Client: The target is an HTH crp-type domain-containing protein from an unclassified Tenacibaculum, possibly one domain of it: MDKRLFEYLKLYTQKKNTNVIKLSHNELSKEIGTTREVISKILKQFELSGIVKLQFKQIELCKTDAYLE

The starting antibody Fv is: VH: EVQLLESGGGVVQPGGSLRLSCAASGFRVEYSIMNWVRQAPGRGLEWVSAIMDYSDETYYADSVKGRFTISRDNSKNTLYLQMNSLRAEDTAVYYCAKDVELDIGGISLYHMAYWGQGTLVTVSS VL: DIVMTQSPLSLPVTPGEPASISCRSSQSLFISEGINSLDWYLQKPGQSPQLLIYLARHRVSGVPDRFSGSGSGTDFTLKISRVEAEDVGVYYCMQDLRAPVTFGQGTRLEIK

Predicted structure:
């Protein structure tokens, strides 16, 4: 689930040519096929790991090479 | 149906403290962006603070940073505003407001669509 | 901070006549084609603010079609084609593209 969300965020930033993701946790849950609560938990883990920054009404992707292992 | 009911307003001396409450029904506060917006008597609207959905990220107007704290208690479905070191310029009606989410063009957008009736805070020496 | 400037601040209107309110932002509110982070609120006398128009041009369900919003970037307009007595109140534009969220000063619409 974590890797699936990360790849989605990465593709979003490539498609929109930006590191800023303007998608809610609810919309991400629909795109990934999981619950809103699971998305929020994963995004918090990503923030603690420095993969994202949770900002005012948006998400910034900070590391593009997470989960290469 | 979404409802918001503010309480905890009153008269307080400068330097005092108050805690405002916003009891929510029809939705879960932990899943919504929640705001406090104030309006001094005879004046316009001033956004005070917001707390993000699914997280503890908080944001404040410069006029209240370090003095006010937004929080929520998910078990009580209630939003709070702790106001410390109150000043005369903090005198206002304080509104609780909930964002609604709309997805357009692969972008999630937010709008303060539900507002409570407000609670009056008067800071008077 | 993004400064929101409304004009006029006071707008007396004869019933049945059109009204137009301008809102200018100190920074662009453009997100993408047709999407600008600009909302309009109406506060009727003695009431809480109510969302009227979102994303510069979309009416909230139940808002009469005599209300219309337009604009992009830094310049936005709210128009009322035929003002009615129930339209009295203070109109605010608002941006939430960036924290802090900011409102215009308000435009007080009154029937003369």
């Amino acid at each position: 689930m974590d890797k699936r969300l990360f790849e989605y965020l990465k593709l979003y930033t490539q498609k929109k040519n930006t590191n800023v993701i303007k998608l809610s946790h609810n919309e991400l849950s629909k795109e990934i096929g999981t619950t809103r609560e699971v998305i929020s938990k994963i995004l918090k883990q990503f923030e603690l790991s420095g993969i994202v920054k949770l900002q005012f009404k948006q998400i910034e992707l900070c590391k593009t090479d997470a989960y290469l292992e | 149906e979404v409802q918001l009911l503010e309480s905890g307003g009153g008269v307080v001396q400068p330097g005092g403290s108050l805690r405002l409450s916003c009891a929510a029904s029809g939705f879960r506060v932990e899943y919504s962006i929640m705001n406090w917006v104030r309006q001094a008597p005879g004046r316009g609207l001033e956004w005070v603070s917001a707390i993000m959905d699914y997280s503890d990220e908080t944001y404040y107007a410069d006029s209240v940073k370090g003095r006010f704290t937004i929080s929520r208690d998910n078990s009580k479905n209630t939003l709070y505003l702790q106001m410390n070191s109150l000043r005369a310029e903090d005198t206002a009606v304080y509104y609780c407001a909930k964002d609604v989410e709309l997805d357009i063009g692969g972008i999630s957008l937010y709008h303060m669509a539900y507002w409570g009736q407000g609670t009056l805070v008067t800071v008077s020496s | 901070d993004i400064v929101m400037t409304q004009s006029p601040l006071s707008l007396p209107v004869t019933p049945g006549e059109p009204a137009s309110i301008s809102c200018r932002s100190s920074q662009s509110l453009f997100i993408s084609e047709g999407i600008n982070s600009l909302d309009w609120y109406l506060q009727k006398p003695g009431q809480s603010p109510q969302l009227l128009i979102y994303l510069a041009r979309h009416r909230v369900s139940g808002v009469p079609d005599r209300f219309s919003g337009s604009g992009s970037g830094t310049d936005f307009t709210l128009k009322i084609s035929r003002v009615e007595a129930e339209d009295v109140g203070v109109y605010y534009c608002m941006q939430d593209l960036r924290a802090p969220v900011t409102f215009g000063q308000g435009t007080r619409l009154e029937i003369k």

Where do they meet?

Consultant: The site spans the target's helical residues Y12, K16, H25, N26, E27, E31, R36, E37 and S40, strand residues L54 and Q55, and loop residues K22, L23, S24, F56 and K57. Target residues have no prefix, while binder residues carry H: for heavy or L: for light, numbered sequentially along each chain. Every structure is predicted, and every outcome is inferred from those predictions rather than measured.

Client: What does H:E101L do in CDR-H3?

Consultant: It is predicted to be very damaging. The glutamate hydrogen-bonds to S24, despite lying near the like-charged E27. Leucine rests against E27 but cannot make that bond, which suggests the polar contact is worth more than relief from repulsion.

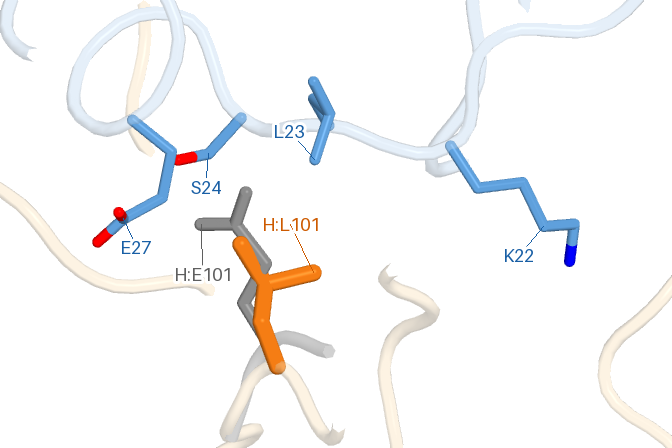
H:E101L near K22, L23, S24 and E27, with the old binder overlaid on the new pose; old side chain gray, new orange, target residues blue. Dashes in these pictures mark polar contacts in a single prediction; the text follows the consensus of the predictions, so the two can differ.

Client: And H:I107S/H:S108T, further along that loop?

Consultant: The pair is predicted to be tolerated, with no clear gain. Threonine keeps the serine's hydrogen bonds to the K22 and S24 backbones, while shrinking H:I107 gives up most of its packing against K22. The starting design remains the incumbent, the best so far.

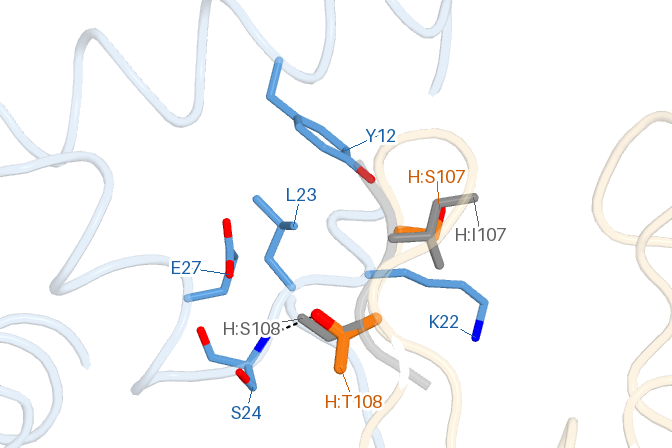
H:I107S/H:S108T beside Y12, K22, L23 and S24.

Client: How about H:Y54D/H:E101Y/H:S108V/L:L97W, across three loops?

Consultant: This is expected to be a much weaker binder. H:Y101 and H:V108 both lose hydrogen bonds to S24, a plausible cause. H:D54 gains bonds to H25 and S40, and L:W97 settles against K22, apparently without compensating. No single substitution can be blamed.

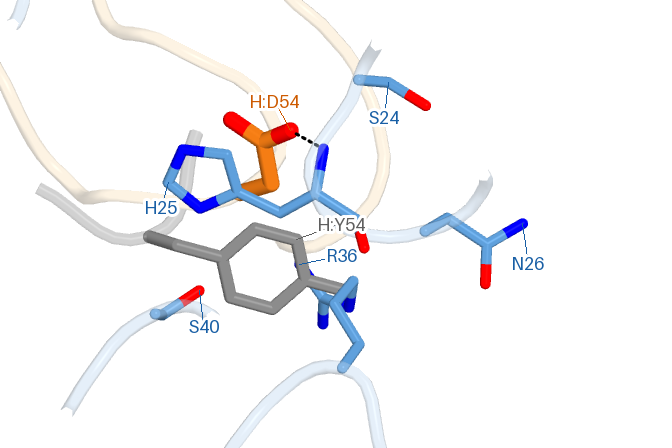
H:Y54D among S24, H25, R36 and S40.

Client: What of H:E101D/H:G106N/L:A99L/L:V101T, in the two CDR3 loops?

Consultant: That is expected to reduce affinity sharply. In the incumbent, H:E101 bonds to S24, the H:G106 backbone bonds to Y12, and both light-chain residues touch F56. The variant cannot be placed reliably, so contacts cannot tell us which change matters.

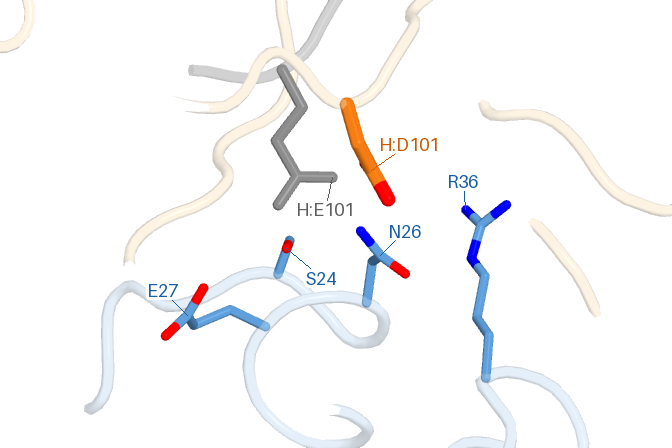
H:E101D with S24, N26, E27 and R36.

Client: Suppose we make H:E57Q/H:Y110A, in CDR-H2 and CDR-H3?

Consultant: The combination is predicted to be damaging. Glutamine removes a negative charge near E47 but only grazes L54, where glutamate packed. Alanine lacks the ring that lay against S24 and K57. Lost packing probably outweighs the charge relief, even with H:L109 now reaching K22.

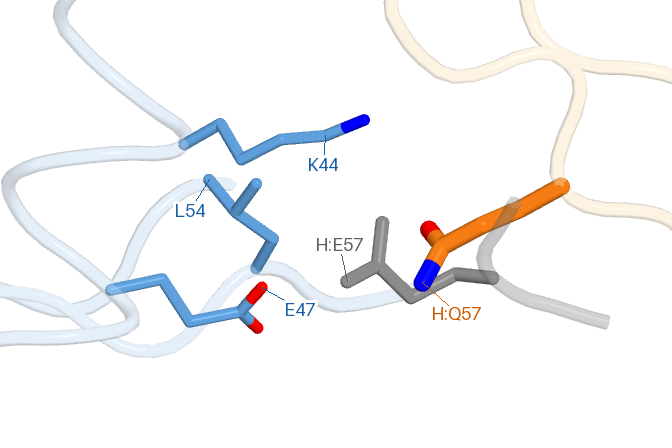
H:E57Q near K44, E47 and L54.

Client: And H:Y59F/H:Y110N, in the same loops?

Consultant: A weaker binder is expected. Phenylalanine still lies against Q55 and F56 but has no hydroxyl to bond to the F56 backbone. Asparagine scarcely reaches S24 and K57. Either loss could matter, and a new salt bridge from H:E101 to R36 does not rescue the design.

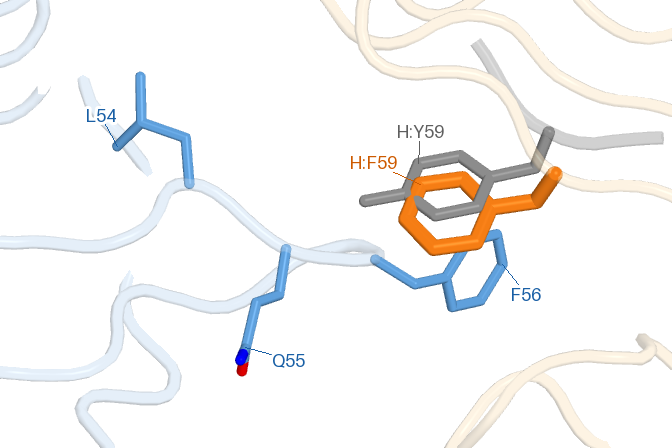
H:Y59F beside L54, Q55 and F56.

Client: What happens with H:D99N/L:D96S, one in each CDR3?

Consultant: It is predicted to be severely damaging. Both aspartates form salt bridges with K57 in the incumbent, and L:D96 also contacts F56. With both neutralized, no dependable binding arrangement emerges, perhaps because the lysine needs an acidic partner.

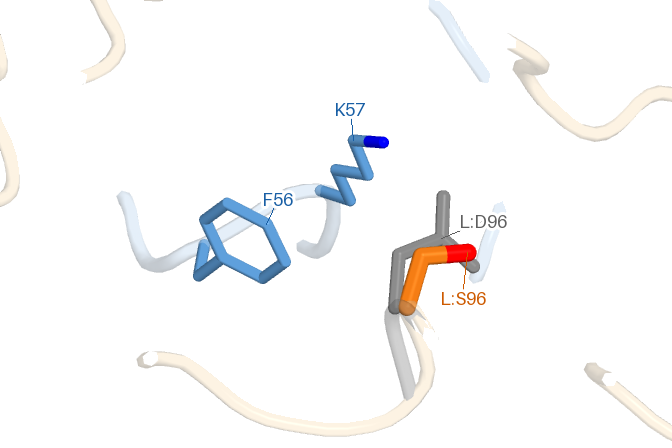
L:D96S near F56 and K57, with the variant overlaid on the earlier pose.

Client: What about H:S108T alone?

Consultant: It is predicted to be advantageous, and this design becomes the incumbent. Like serine, threonine bonds to the K22 and S24 backbones and sits against L23 and S24, so the contacts do not explain the gain. Its branched side chain may steady the loop. The result also suggests that H:I107S cancelled this benefit earlier.

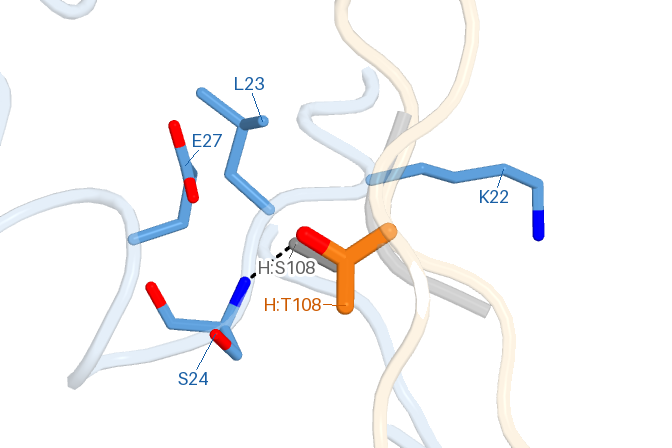
H:S108T alongside K22, L23, S24 and E27.

Client: On that background, how does H:Y110H/L:A99W fare?

Consultant: It is expected to reduce affinity greatly. The tyrosine packs against K57 and the alanine against F56, but the variant has no trustworthy placement. Tryptophan may be too bulky here, though its effect cannot be separated from the histidine's.

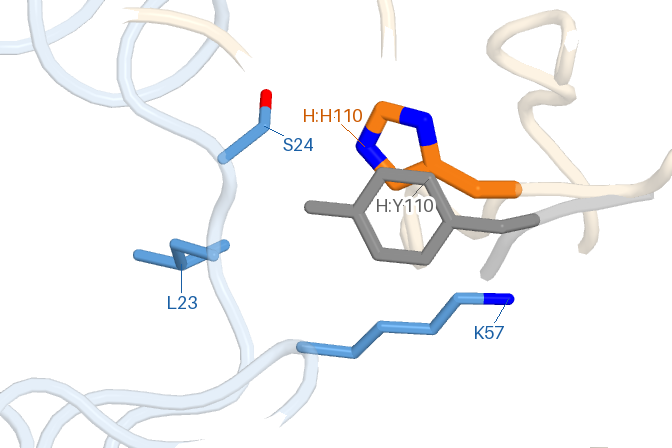
H:Y110H near L23, S24 and K57, with the variant overlaid on the earlier pose.

Client: And H:D53T/H:Y54H/H:I107V/H:T108P, in CDR-H2 and CDR-H3?

Consultant: That design is expected to be a far weaker binder. Proline, which has no backbone NH, loses the bonds to K22 and S24 and touches E27 instead. H:V107 hardly meets K22, and H:G105 loses its bond to K16. In CDR-H2, H:T53 makes no lasting contact, and position 54 shifts from H25 to R36 and S40. Disruption of CDR-H3 by proline is plausible but not isolated.

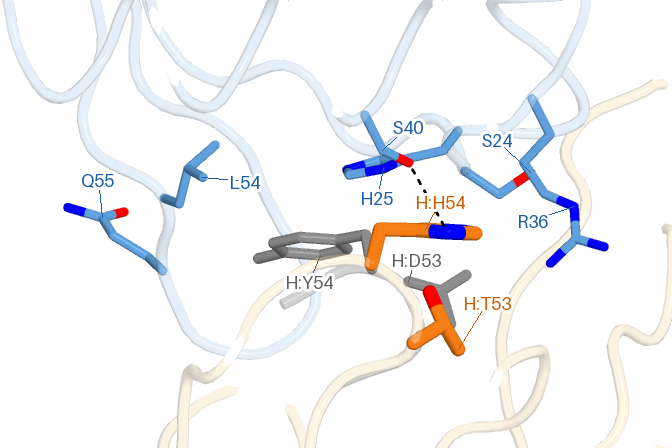
H:D53T/H:Y54H with S24, H25, R36 and S40.

Client: What does H:I107T/L:D96E do?

Consultant: Affinity is expected to stay about level, so the incumbent stands. Threonine, branched like isoleucine, still packs against K22, and the longer glutamate preserves the salt bridge to K57.

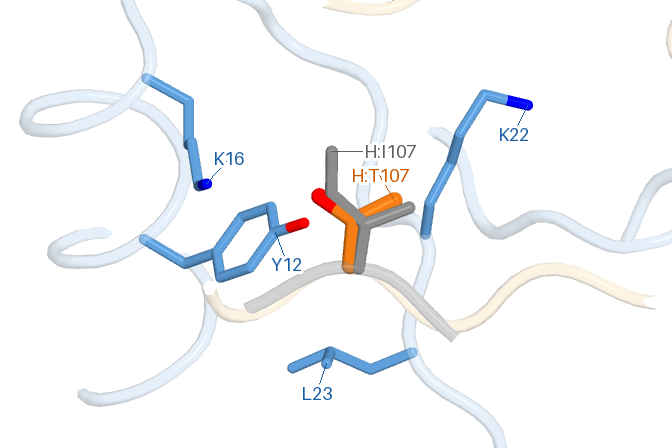
H:I107T beside Y12, K16, K22 and L23.

Client: How about L:V101K, in CDR-L3?

Consultant: This single substitution is predicted to be highly damaging. Lysine keeps the valine's contact with F56 but brings a positive charge close to K57, making repulsion the likely cause. Elsewhere, H:Y31 loses a hydrogen bond to E37.

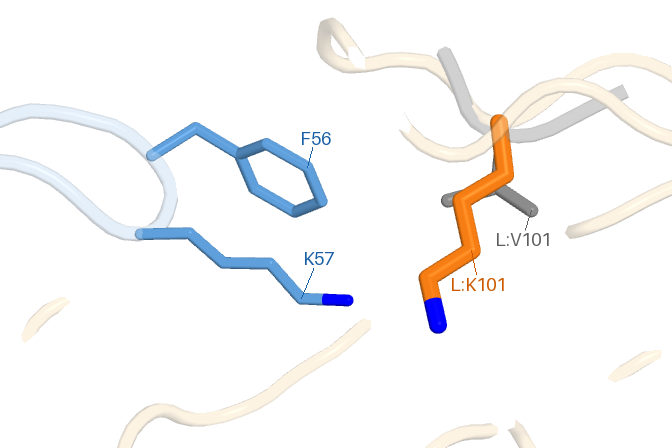
L:V101K next to F56 and K57.

Client: And H:S32T/H:Y110A, in CDR-H1 and CDR-H3?

Consultant: A much weaker binder is expected. Neither residue at heavy position 32 engages the target consistently, while alanine gives up most of the tyrosine's contact with K57. CDR-H3 also loses contacts with Y12, K22 and E27, so the ring may support the whole loop, although an indirect effect of H:S32T remains possible.

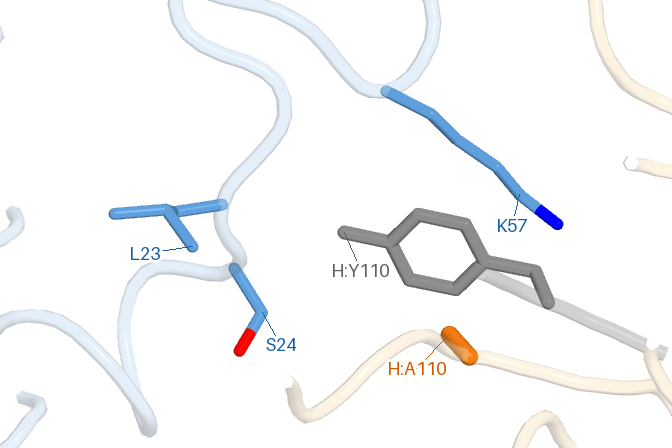
H:Y110A with L23, S24 and K57.

Client: What about H:I107V by itself?

Consultant: It is predicted to be tolerated, without displacing the incumbent. Valine is one carbon smaller yet retains the K22 packing, and H:M52 gains contact with K57. This substitution alone therefore seems unlikely to explain the proline-containing design's decline.

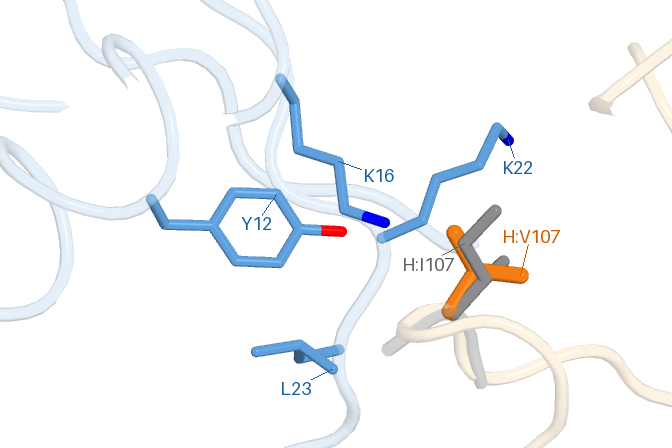
H:I107V near Y12, K16, K22 and L23.

Client: And H:D99N by itself?

Consultant: Little change in affinity is expected, and the incumbent stays. Asparagine loses the salt bridge and only brushes K57, while H:M52 moves against that lysine. L:D96 is still present, so one acidic partner may suffice.

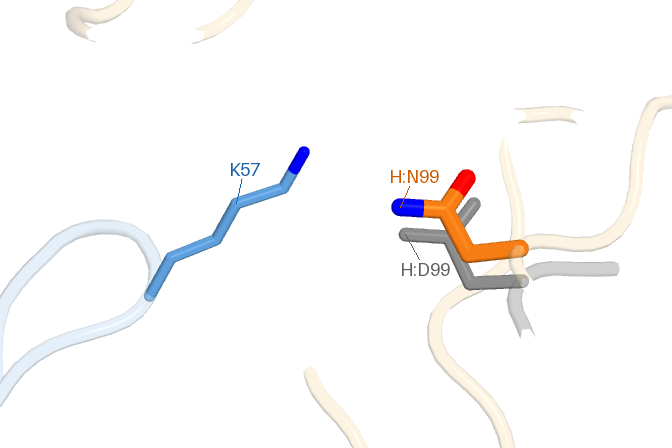
H:D99N beside K57.

Client: What comes of H:E57R/H:L109Y, in CDR-H2 and CDR-H3?

Consultant: The pair is expected to enhance affinity, and both substitutions are carried forward. Arginine turns a like-charge encounter with E47 into a salt bridge, packs against L54 and bonds to its backbone. Heavy position 109 has no stable target contact before or after. Charge reversal is the more obvious explanation, but the tyrosine could contribute indirectly.

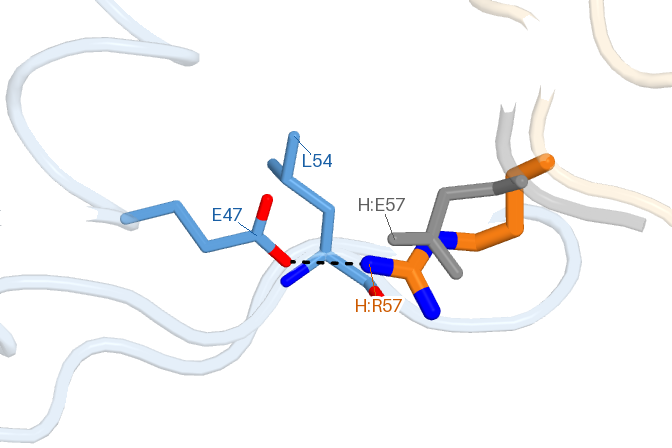
H:E57R with E47 and L54.

Client: How does H:D53E/H:Y54N/H:D103F/L:E33D compare with that?

Consultant: It is expected to be a stronger binder and becomes the incumbent. The longer H:E53 reaches S24 and H25, bonding to the H25 backbone, where aspartate made no steady contact. H:N54 keeps packing against R36 but trades the tyrosine's H25 contact and R36 hydrogen bond for a bond from its own backbone to S40. H:F103 removes an acid beside E27 and lies against both L23 and E27. Light position 33, in CDR-L1, stays out of contact.

Meanwhile, H:R57 exchanges its E47 salt bridge and L54 hydrogen bond for a bond to the Q55 backbone. Better reach and less repulsion may both help, but the credit belongs to the set.

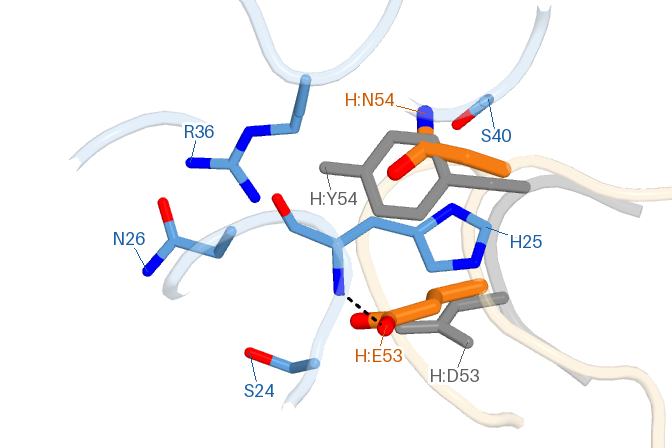
H:D53E/H:Y54N among S24, H25, R36 and S40.

Client: What does H:Y31F do in CDR-H1?

Consultant: It is predicted to be tolerated but is not carried forward. Phenylalanine loses the hydrogen bond to E37 while packing against both R36 and E37, and H:N54 now touches S40 without bonding to it. The tyrosine hydroxyl appears dispensable.

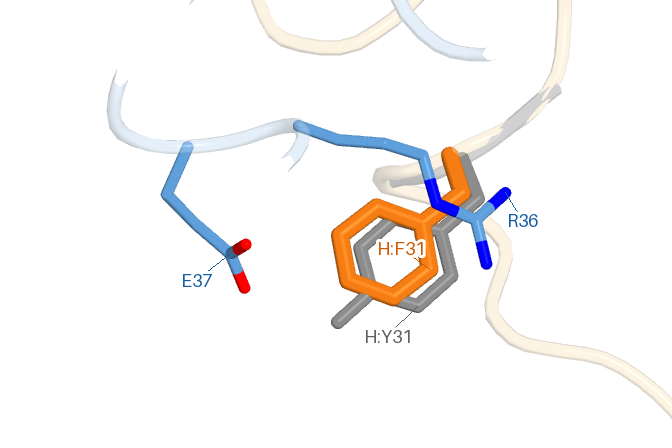
H:Y31F beside R36 and E37.

Client: Which design is best overall?

Consultant: The predictions favor this one: VH: EVQLLESGGGVVQPGGSLRLSCAASGFRVEYSIMNWVRQAPGRGLEWVSAIMENSDRTYYADSVKGRFTISRDNSKNTLYLQMNSLRAEDTAVYYCAKDVELFIGGITYYHMAYWGQGTLVTVSS VL: DIVMTQSPLSLPVTPGEPASISCRSSQSLFISDGINSLDWYLQKPGQSPQLLIYLARHRVSGVPDRFSGSGSGTDFTLKISRVEAEDVGVYYCMQDLRAPVTFGQGTRLEIK

It carries H:D53E/H:Y54N/H:E57R/H:D103F/H:S108T/H:L109Y/L:E33D. Its interface is modelled with confidence, and it is expected to be a much stronger binder than the starting design.

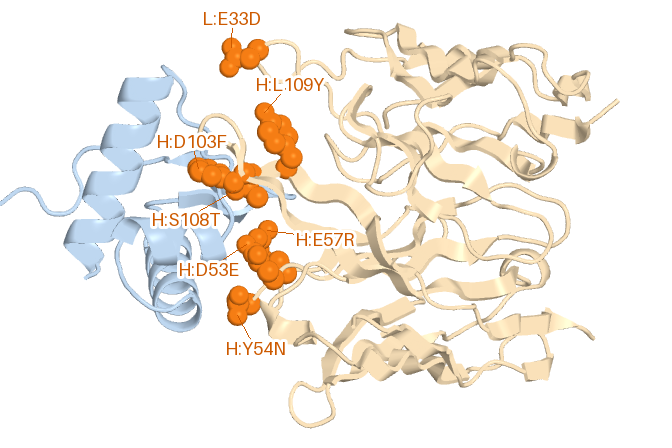
The final complex, with the target pale blue, the binder pale orange and side chains that differ from the start as orange spheres.

Client: So what does this target want from a binder?

Consultant: Along K22 to S24, the predictions favor a hydrogen-bonded CDR-H3, with threonine at H:108, glutamate at H:101 and a branched side chain such as isoleucine, valine or threonine at H:107. The backbones of H:G105 and H:G106 extend that contact to K16 and Y12.

Around F56 and K57, they favor keeping H:Y59 and H:Y110, an acid at L:96, and the small nonpolar L:A99 and L:V101, though most of that evidence comes from combined substitutions. Also in combination, they favor arginine at H:57 and phenylalanine at H:103 over acids facing E47 and E27, with H:E53 reaching H25 and H:N54 reaching S40. Either tyrosine or phenylalanine suits H:31 against R36.

They argue against a positive charge beside K57, neutralizing both of its acidic partners, shrinking H:Y110, or giving up the hydrogen bonds to S24.